# Designing a minibinder against a Rhodocyclus STAS/SEC14 domain-containing protein

Exposed tryptophans and valines offer a binder hydrophobic surface to bury, but charged side chains among them need either water or a polar partner. This site on a STAS/SEC14 domain-containing protein from Rhodocyclus poses both demands at once.

Target sequence: MILTDRQPHRVEVTVLGEFELADFKQFETLFDEVLAGDAPVDLYFDLRGMAGFTVDVAWEEVVFSRQHGKDFRRIAVIAEHRWEAWAVWLTKLSAQAELRVFADEEGARGWLAGAL

Starting minibinder: SGEEDAEAVKARLEALRRRAEEIFRTAGPEEALAEIQAIVEEFLRIAFGYEDKRGGKVSKADKEFIRRTFIQIMSYVEELMKEIAAQ

The predicted pose of the binder on its target:
Amino acid sequence: MILTDRQPHRVEVTVLGEFELADFKQFETLFDEVLAGDAPVDLYFDLRGMAGFTVDVAWEEVVFSRQHGKDFRRIAVIAEHRWEAWAVWLTKLSAQAELRVFADEEGARGWLAGAL
Amino acid sequence: SGEEDAEAVKARLEALRRRAEEIFRTAGPEEALAEIQAIVEEFLRIAFGYEDKRGGKVSKADKEFIRRTFIQIMSYVEELMKEIAAQ
């Protein structure tokens, strides 16, 4: 399941337990709402509570990232070591955004708040 | 010509799936993960290159083939990542 928070030009997601197709669909709905306000959109993903994901989410993420390739500015990921390589690799398959991995919320939010 | 391009693309994608399966069964988990990730990257280059060439006019059946084949390859990546994480 996911917890979401809407910010101006930013979607914040915290993953708890399994990240399933329904969770991705929930994220997509929120992303579309924020994008309708103005592009580009920043993404904040906290994966520290993620236990796993379903493989169909990977296809949906790749398709989504390709469809929105110019709609992202920065993607901040907070991840434990076991998910860091996966998150980086999967996102870079099709996204044209800057992506960075952080150990905590403060680093991630500080980077997303910065101009560069 | 469009149909020939589609069948050639699907044959290439299926060959990648078979290659990933062979690597999954025969290589150590870290080596297999790296090699299958490279296969996924090649898969997407072929699949999206084909979609771009067709201007997004890929048949529903061909889109479903591409999706299912990708998921089969990604199942190996998921399993390997779980195995490595358990070490």
């Amino acid at each position: 399941m996911i917890l979401t928070d809407r910010q101006p030009h930013r979607v914040e997601v915290t993953v708890l337990g399994e990240f399933e197709l329904a969770d991705f669909k929930q994220f997509e709905t929120l992303f579309d709402e924020v994008l309708a306000g103005d592009a580009p959109v920043d993404l904040y993903f906290d994966l520290r509570g993620m236990a796993g994901f379903t493989v169909d989410v990977a296809w949906e993420e790749v398709v989504f990232s390709r469809q929105h390739g110019k709609d992202f500015r920065r993607i901040a990921v907070i991840a434990e070591h076991r998910w860091e390589a996966w998150a980086v690799w999967l996102t870079k398959l099709s996204a044209q955004a800057e992506l960075r991995v952080f150990a905590d919320e403060e680093g991630a939010r500080g980077w997303l708040a910065g101009a560069l | 010509s469009g149909e020939e391009d589609a069948e050639a693309v699907k044959a290439r994608l299926e060959a990648l799936r078979r290659r990933a399966e062979e690597i999954f069964r025969t290589a150590g988990p870290e080596e297999a993960l790296a090699e299958i990730q490279a296969i996924v990257e090649e898969f997407l280059r072929i699949a999206f290159g084909y979609e771009d060439k067709r201007g997004g006019k890929v048949s529903k059946a061909d889109k479903e083939f591409i999706r299912r084949t990708f998921i089969q390859i990604m199942s190996y990546v998921e399993e390997l990542m779980k195995e490595i994480a358990a070490q």

Binder helix 2 lies against target V62, R66, W89 and L93, while helix 3 meets target V55, D56, A58, W59, W86 and W89. All structures and binding effects here are computed, not measured. Each variant is made from, and compared with, the best design so far, called the template.

## G55N, I71K and E78L

What do G55N in a loop and I71K and E78L on helix 3 do? Predicted binding is stronger, and this variant becomes the template. K71 keeps isoleucine's contact with target V55 and adds a salt bridge to target D56. L78 touches target F53 as well as V55, plausibly suiting that nonpolar patch better than glutamate. Binder position 55 makes no steady contact either way.

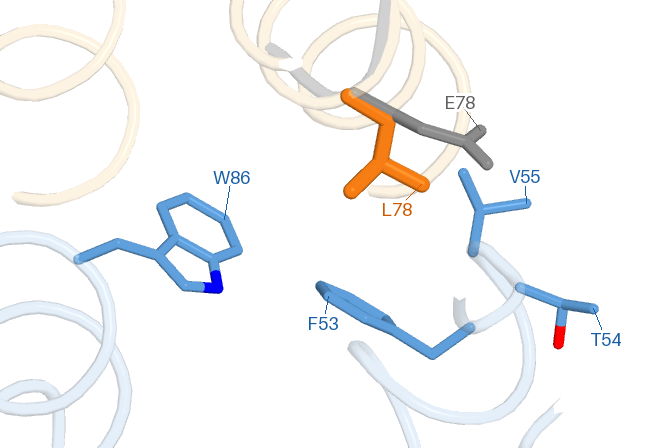
E78L beside target F53, T54, V55 and W86, with the old side chain gray, the new one orange and target residues blue. In every panel, a dashed line is a polar contact in that particular model; only those that persist from model to model count as bonds in the text.

## Q37I, V40F and E41F

How does a more hydrophobic helix 2 fare, with Q37I, V40F and E41F? It ranks lower. Positions 37 and 40 still touch target W89, but F41 rests on target K92, giving up glutamate's hydrogen bond to W89 and contact with L93. That lost bond may contribute.

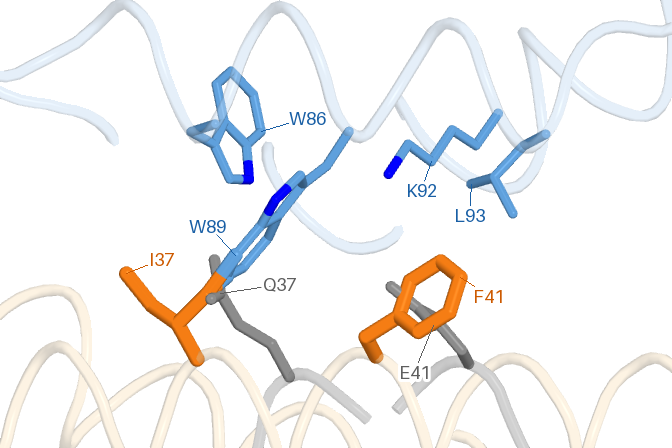
E41F and Q37I near target W86, W89, K92 and L93.

## R67L and S75V

What follows from R67L and S75V on helix 3? Predicted binding is much weaker. L67 still meets target W59, which exchanges its contact with binder I66 for one with F48, and position 75 still only grazes target V55. These modest shifts do not explain so large a loss.

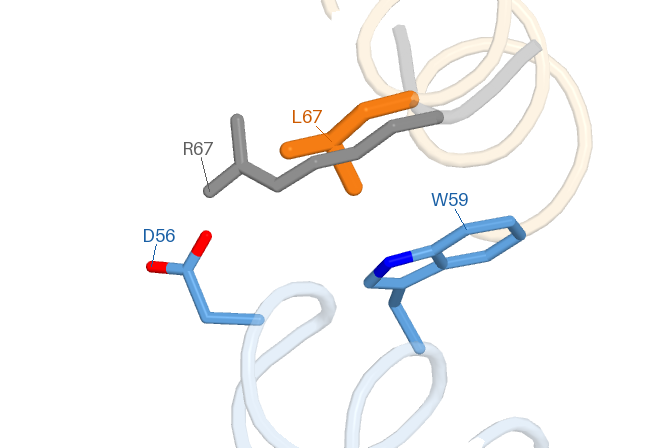
R67L beside target D56 and W59.

## F48Q and R67H

What if F48Q on helix 2 accompanies R67H? The pair is computed to be strongly unfavorable, and the binder cannot be placed reliably. In the template, F48 covers target V62 and R66, while R67 lies against target W59. Disturbing both neighboring patches may be the cause.

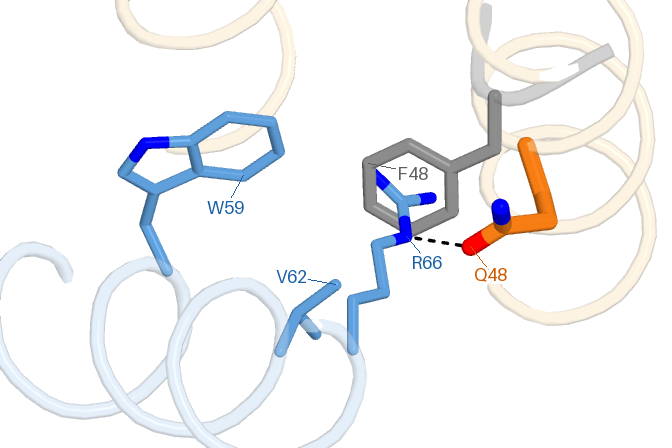
F48Q with target W59, V62 and R66.

## Q37W, F48Q and M81Y

And if F48Q comes with Q37W and M81Y instead? The modelled interface deteriorates. W37 spans target W86 and W89, while Y81 keeps target W83 but leaves W86. Q48 hydrogen-bonds to target R66 but lacks the ring's contact with target V62. Binder E41 switches from target W89 to K92, and binder E51 loses its salt bridge, so the losses apparently outweigh the gains.

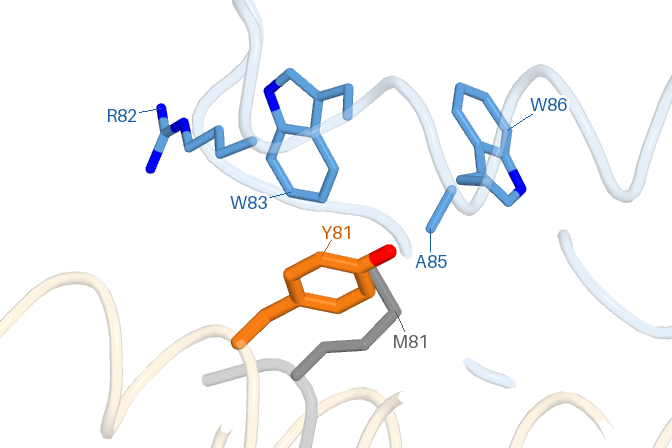
M81Y among target R82, W83, A85 and W86.

## E51S and F70L

Where do the smaller side chains of E51S and F70L leave the design? It ranks far lower, with no dependable binding geometry. Serine cannot reproduce E51's salt bridge to target R66, and leucine lacks the flat ring that F70 sets against target A58 and W59. Either could matter.

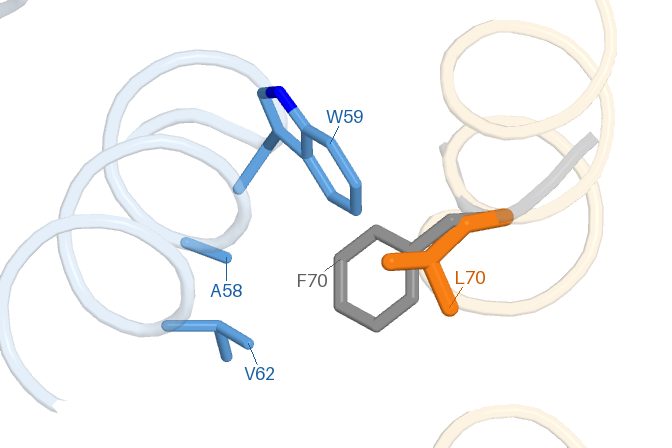
F70L near target A58, W59 and V62, with the variant laid onto the template's pose.

## F48W, E51P and F70L

How does F70L behave alongside F48W and E51P? Predicted binding is far weaker, and the binder's position is uncertain. Besides removing the ring beside target W59, these substitutions alter two partners of target R66. Proline, lacking a backbone amide hydrogen, may also distort helix 2.

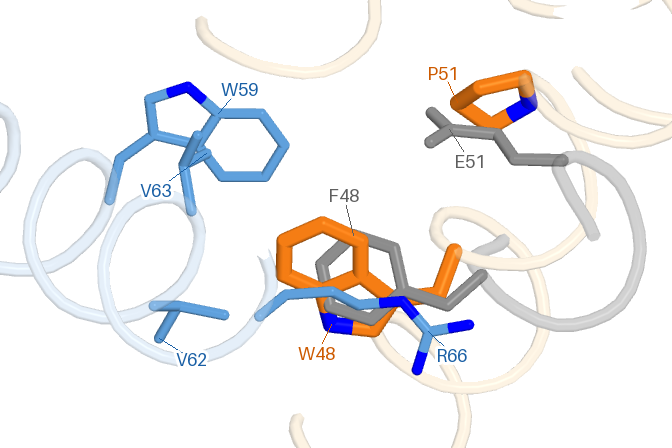
F48W and E51P near target W59, V62, V63 and R66.

## R67H and F70W

What happens when R67H and F70W present different rings to target W59? The modelled interface deteriorates sharply. Both positions keep their partners, yet binder I66 loses target W59 and binder E51 loses its bridge to target R66. The larger tryptophan may displace its neighbors, though its effect is not isolated.

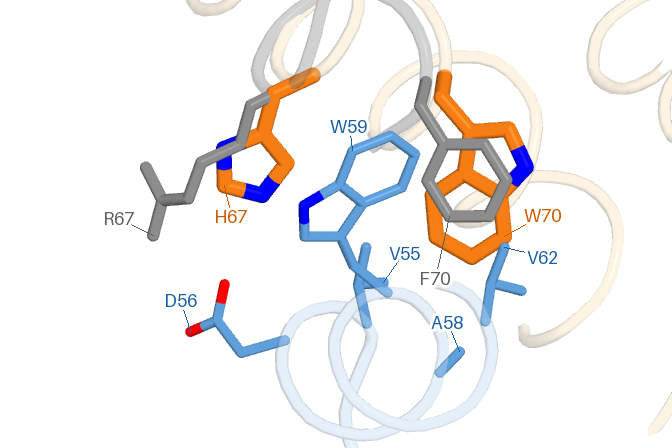
F70W and R67H facing target D56, A58, W59 and V62.

## R67Y and M74I

How does helix 3 respond to R67Y and M74I? The variant ranks lower. Y67 retains target W59 and hydrogen-bonds to target D56, while I74 trades target A58 for V55 and W86. Elsewhere, target R66 loses a hydrogen bond and a salt bridge, which may cost more than the new contacts supply.

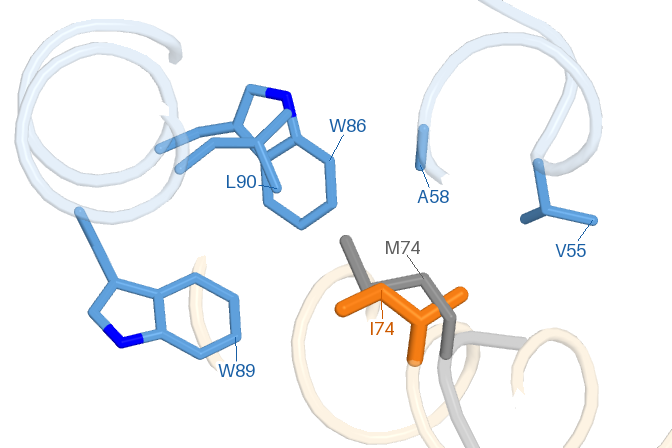
M74I among target V55, A58, W86 and W89.

## Q37K, F70S and M74V

What comes of combining Q37K, F70S and M74V? The combination is computed to be highly unfavorable, and no trustworthy pose emerges. In the template, F70 and M74 together cover target A58, W59 and W89. Serine and valine are probably too short to fill that space.

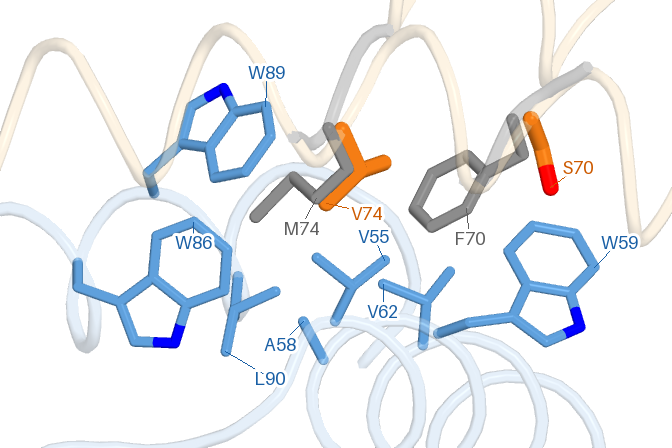
M74V and F70S with target A58, W59, W86 and W89.

## E51Y, L78E and A85H

Which way do E51Y, L78E and A85H move predicted binding? It becomes much weaker. H85 reaches target R82 and W83, but Y51 only brushes target R66, and the restored E78 hardly meets target F53 and V55. Losing a salt bridge and hydrophobic cover together is a likely explanation.

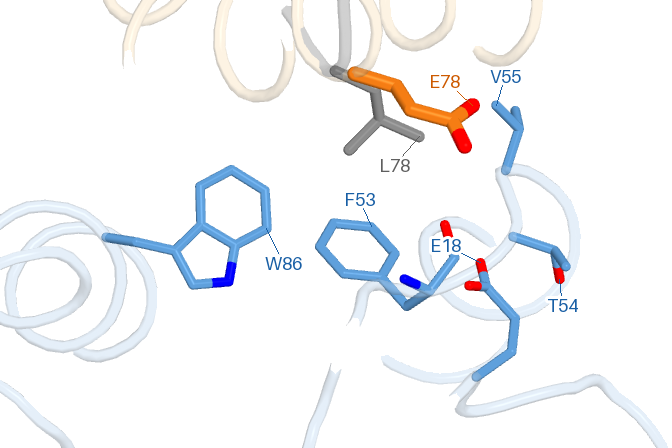
L78E beside target F53, T54, V55 and W86.

## M74F and L78F

What do two new aromatic rings, M74F and L78F, bring? The modelled interface deteriorates. F74 adds target V55 and L90 to methionine's contacts, while F78 keeps target F53 but loses V55. Rigid rings a helical turn apart may fit less well than the aliphatic chains they replace.

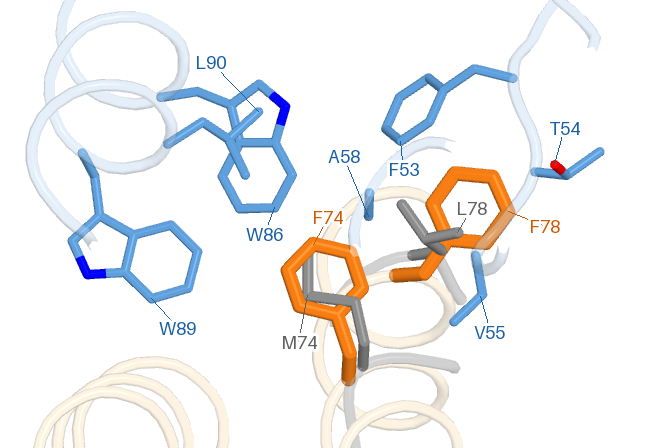
M74F and L78F against target F53, V55, A58, W89 and L90.

## M81Q and A85E

What is the effect of M81Q and A85E near the end of helix 3? The variant ranks higher and becomes the template. Where alanine scarcely reaches target R82, E85 lies against it and forms a salt bridge. Q81 keeps target W86 but gives up W83. The new charge pair is a plausible reason, although the two substitutions are not separated.

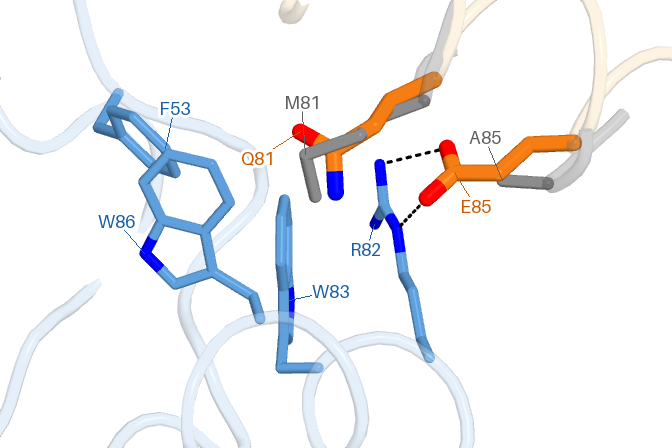
M81Q and A85E near target R82, W83 and W86.

## L44I, E51N and Q81L

How does this template take L44I, E51N and Q81L? Predicted binding is far weaker. L81 gains target W83, but I44 loses target L93, N51 has no steady partner in place of target R66, and binder E41 loses its hydrogen bond to target W89. Helix 2 seems to loosen at several points.

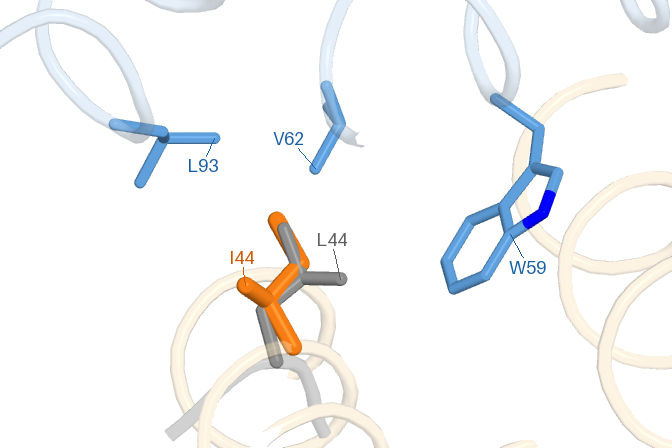
L44I with target W59, V62 and L93.

## E41D, F70L and M74K

What about E41D, F70L and M74K together? The design ranks far lower, and its placement is unresolved. M74 sits among target V55, A58, W86 and W89, where burying a lysine's charge is probably costly. The ring at binder position 70 is also gone, and the acid facing target W89 is shorter.

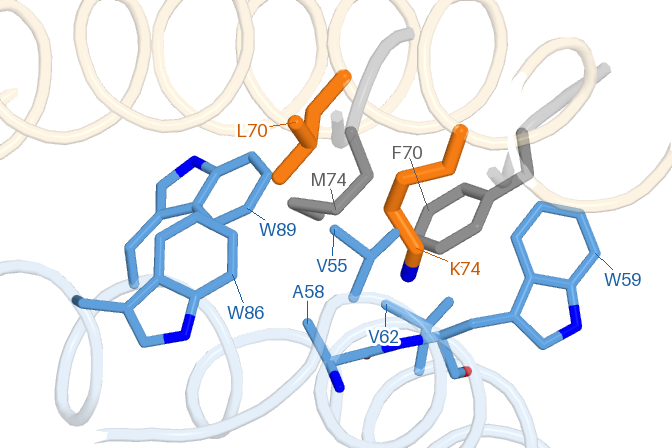
M74K and F70L amid target V55, A58, W59, W86 and W89.

## E41D and E85K

What if E41D is paired with the charge reversal E85K? The result is computed to be unfavorable. D41 preserves the hydrogen bond to target W89 and adds a salt bridge to target K92. K85 loses the bridge to target R82, consistent with like charges repelling, and binder Q37 and M74 lose contact with target W89.

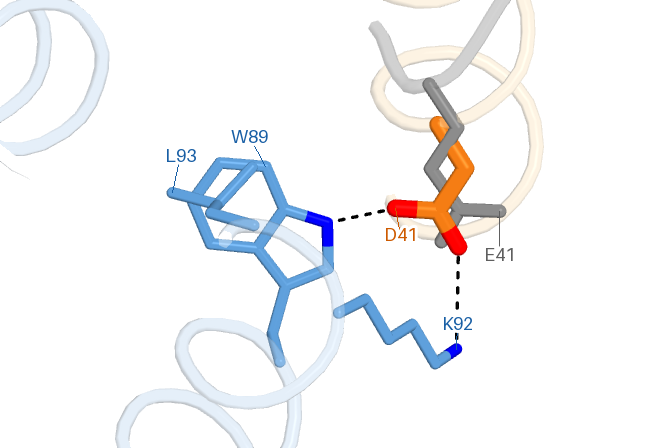
E41D beside target W89, K92 and L93.

## M74W and Q81V

How do M74W and Q81V alter the modelled interface? It deteriorates greatly. W74 gains target F53 and L90 but leaves W89, and V81 adds target W83. Binder L78 loses target W86, and E85 its bridge to target R82, suggesting that the bulky indole shifts helix 3.

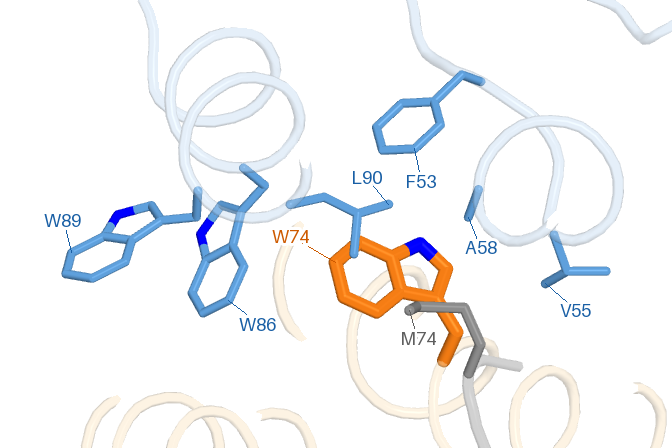
M74W among target F53, V55, A58, W86, W89 and L90.

## D52W, Q81Y and E85K

Where does a variant with D52W, Q81Y and E85K rank? Far lower, with no well-defined arrangement on the target. It removes acids that pair with target R66 and R82 and enlarges the side chain beside target W86. Losing charge pairing at both ends of the site may be responsible.

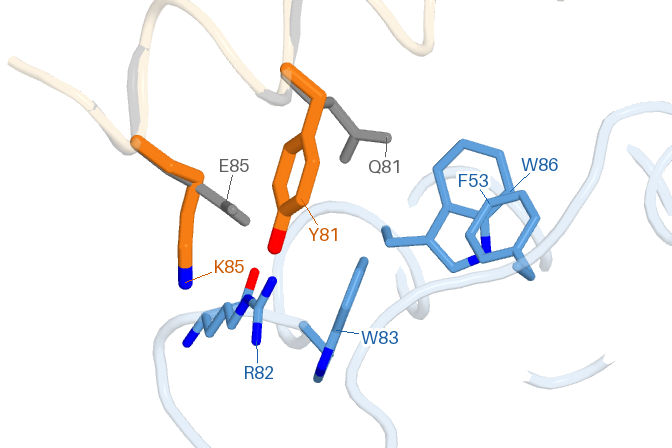
Q81Y and E85K near target R82, W83 and W86, with the variant laid onto the template's pose.

## L44K and R67Y

What results from L44K and R67Y? Predicted binding is much weaker, and the binder sits differently. K44 leaves leucine's place on target V62 and L93 and merely skims V88 and T91. Y67 meets target F53, A58 and W89 instead of W59. The earlier R67Y variant keeps W59, so a charge on the nonpolar patch is the likelier cause.

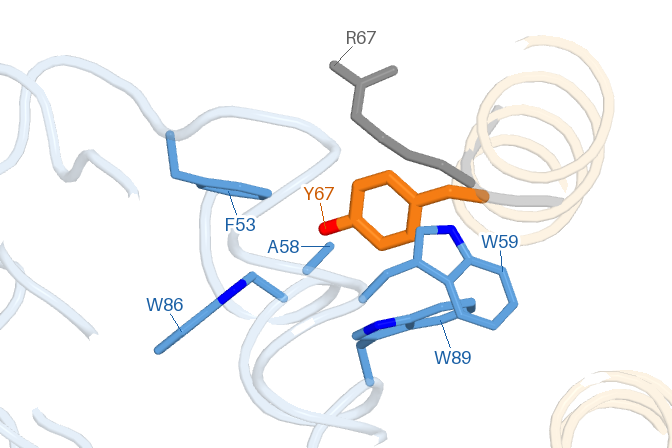
R67Y with target F53, A58, W59 and W89, with the template laid onto the new pose.

## The design with G55N, I71K, E78L, M81Q and A85E

The best design overall carries these five substitutions, ranks far higher than the start and has a confidently predicted interface.

Final sequence: SGEEDAEAVKARLEALRRRAEEIFRTAGPEEALAEIQAIVEEFLRIAFGYEDKRNGKVSKADKEFIRRTFKQIMSYVLELQKEIEAQ

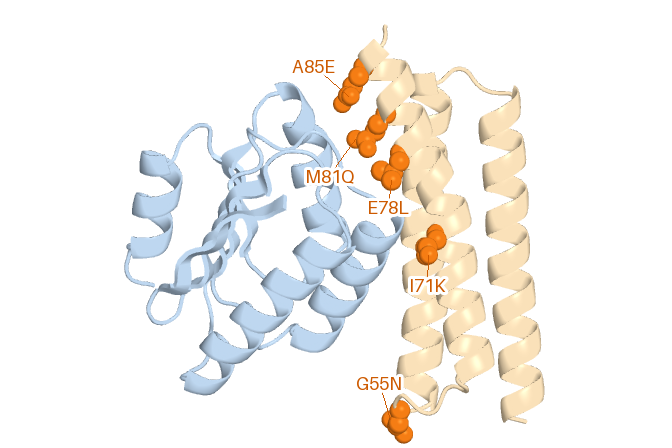
The final complex, with the target pale blue, the binder pale orange and side chains that differ from the start as orange spheres.

## What this target wants from a binder

The predictions favor a closely fitted hydrophobic center. Binder L44 and F48 cover target V62, F70 meets target A58 and W59, and I66 and R67 flank that tryptophan. Flexible M74 and aliphatic L78 suit the patch around target V55 and W86, while binder V40 and V77 meet target W89.

Around this center, they favor complementary polar groups: binder E51 and D52 for target R66, K71 for target D56, E85 for target R82, and a hydrogen bond from E41 to target W89.

Because substitutions come in groups, individual causes remain inferences. Still, the predictions argue against charges at binder positions 44, 74 and 78, aromatic bulk at 74, replacing F48, R67 or F70, and removing the acids that face the target's arginines.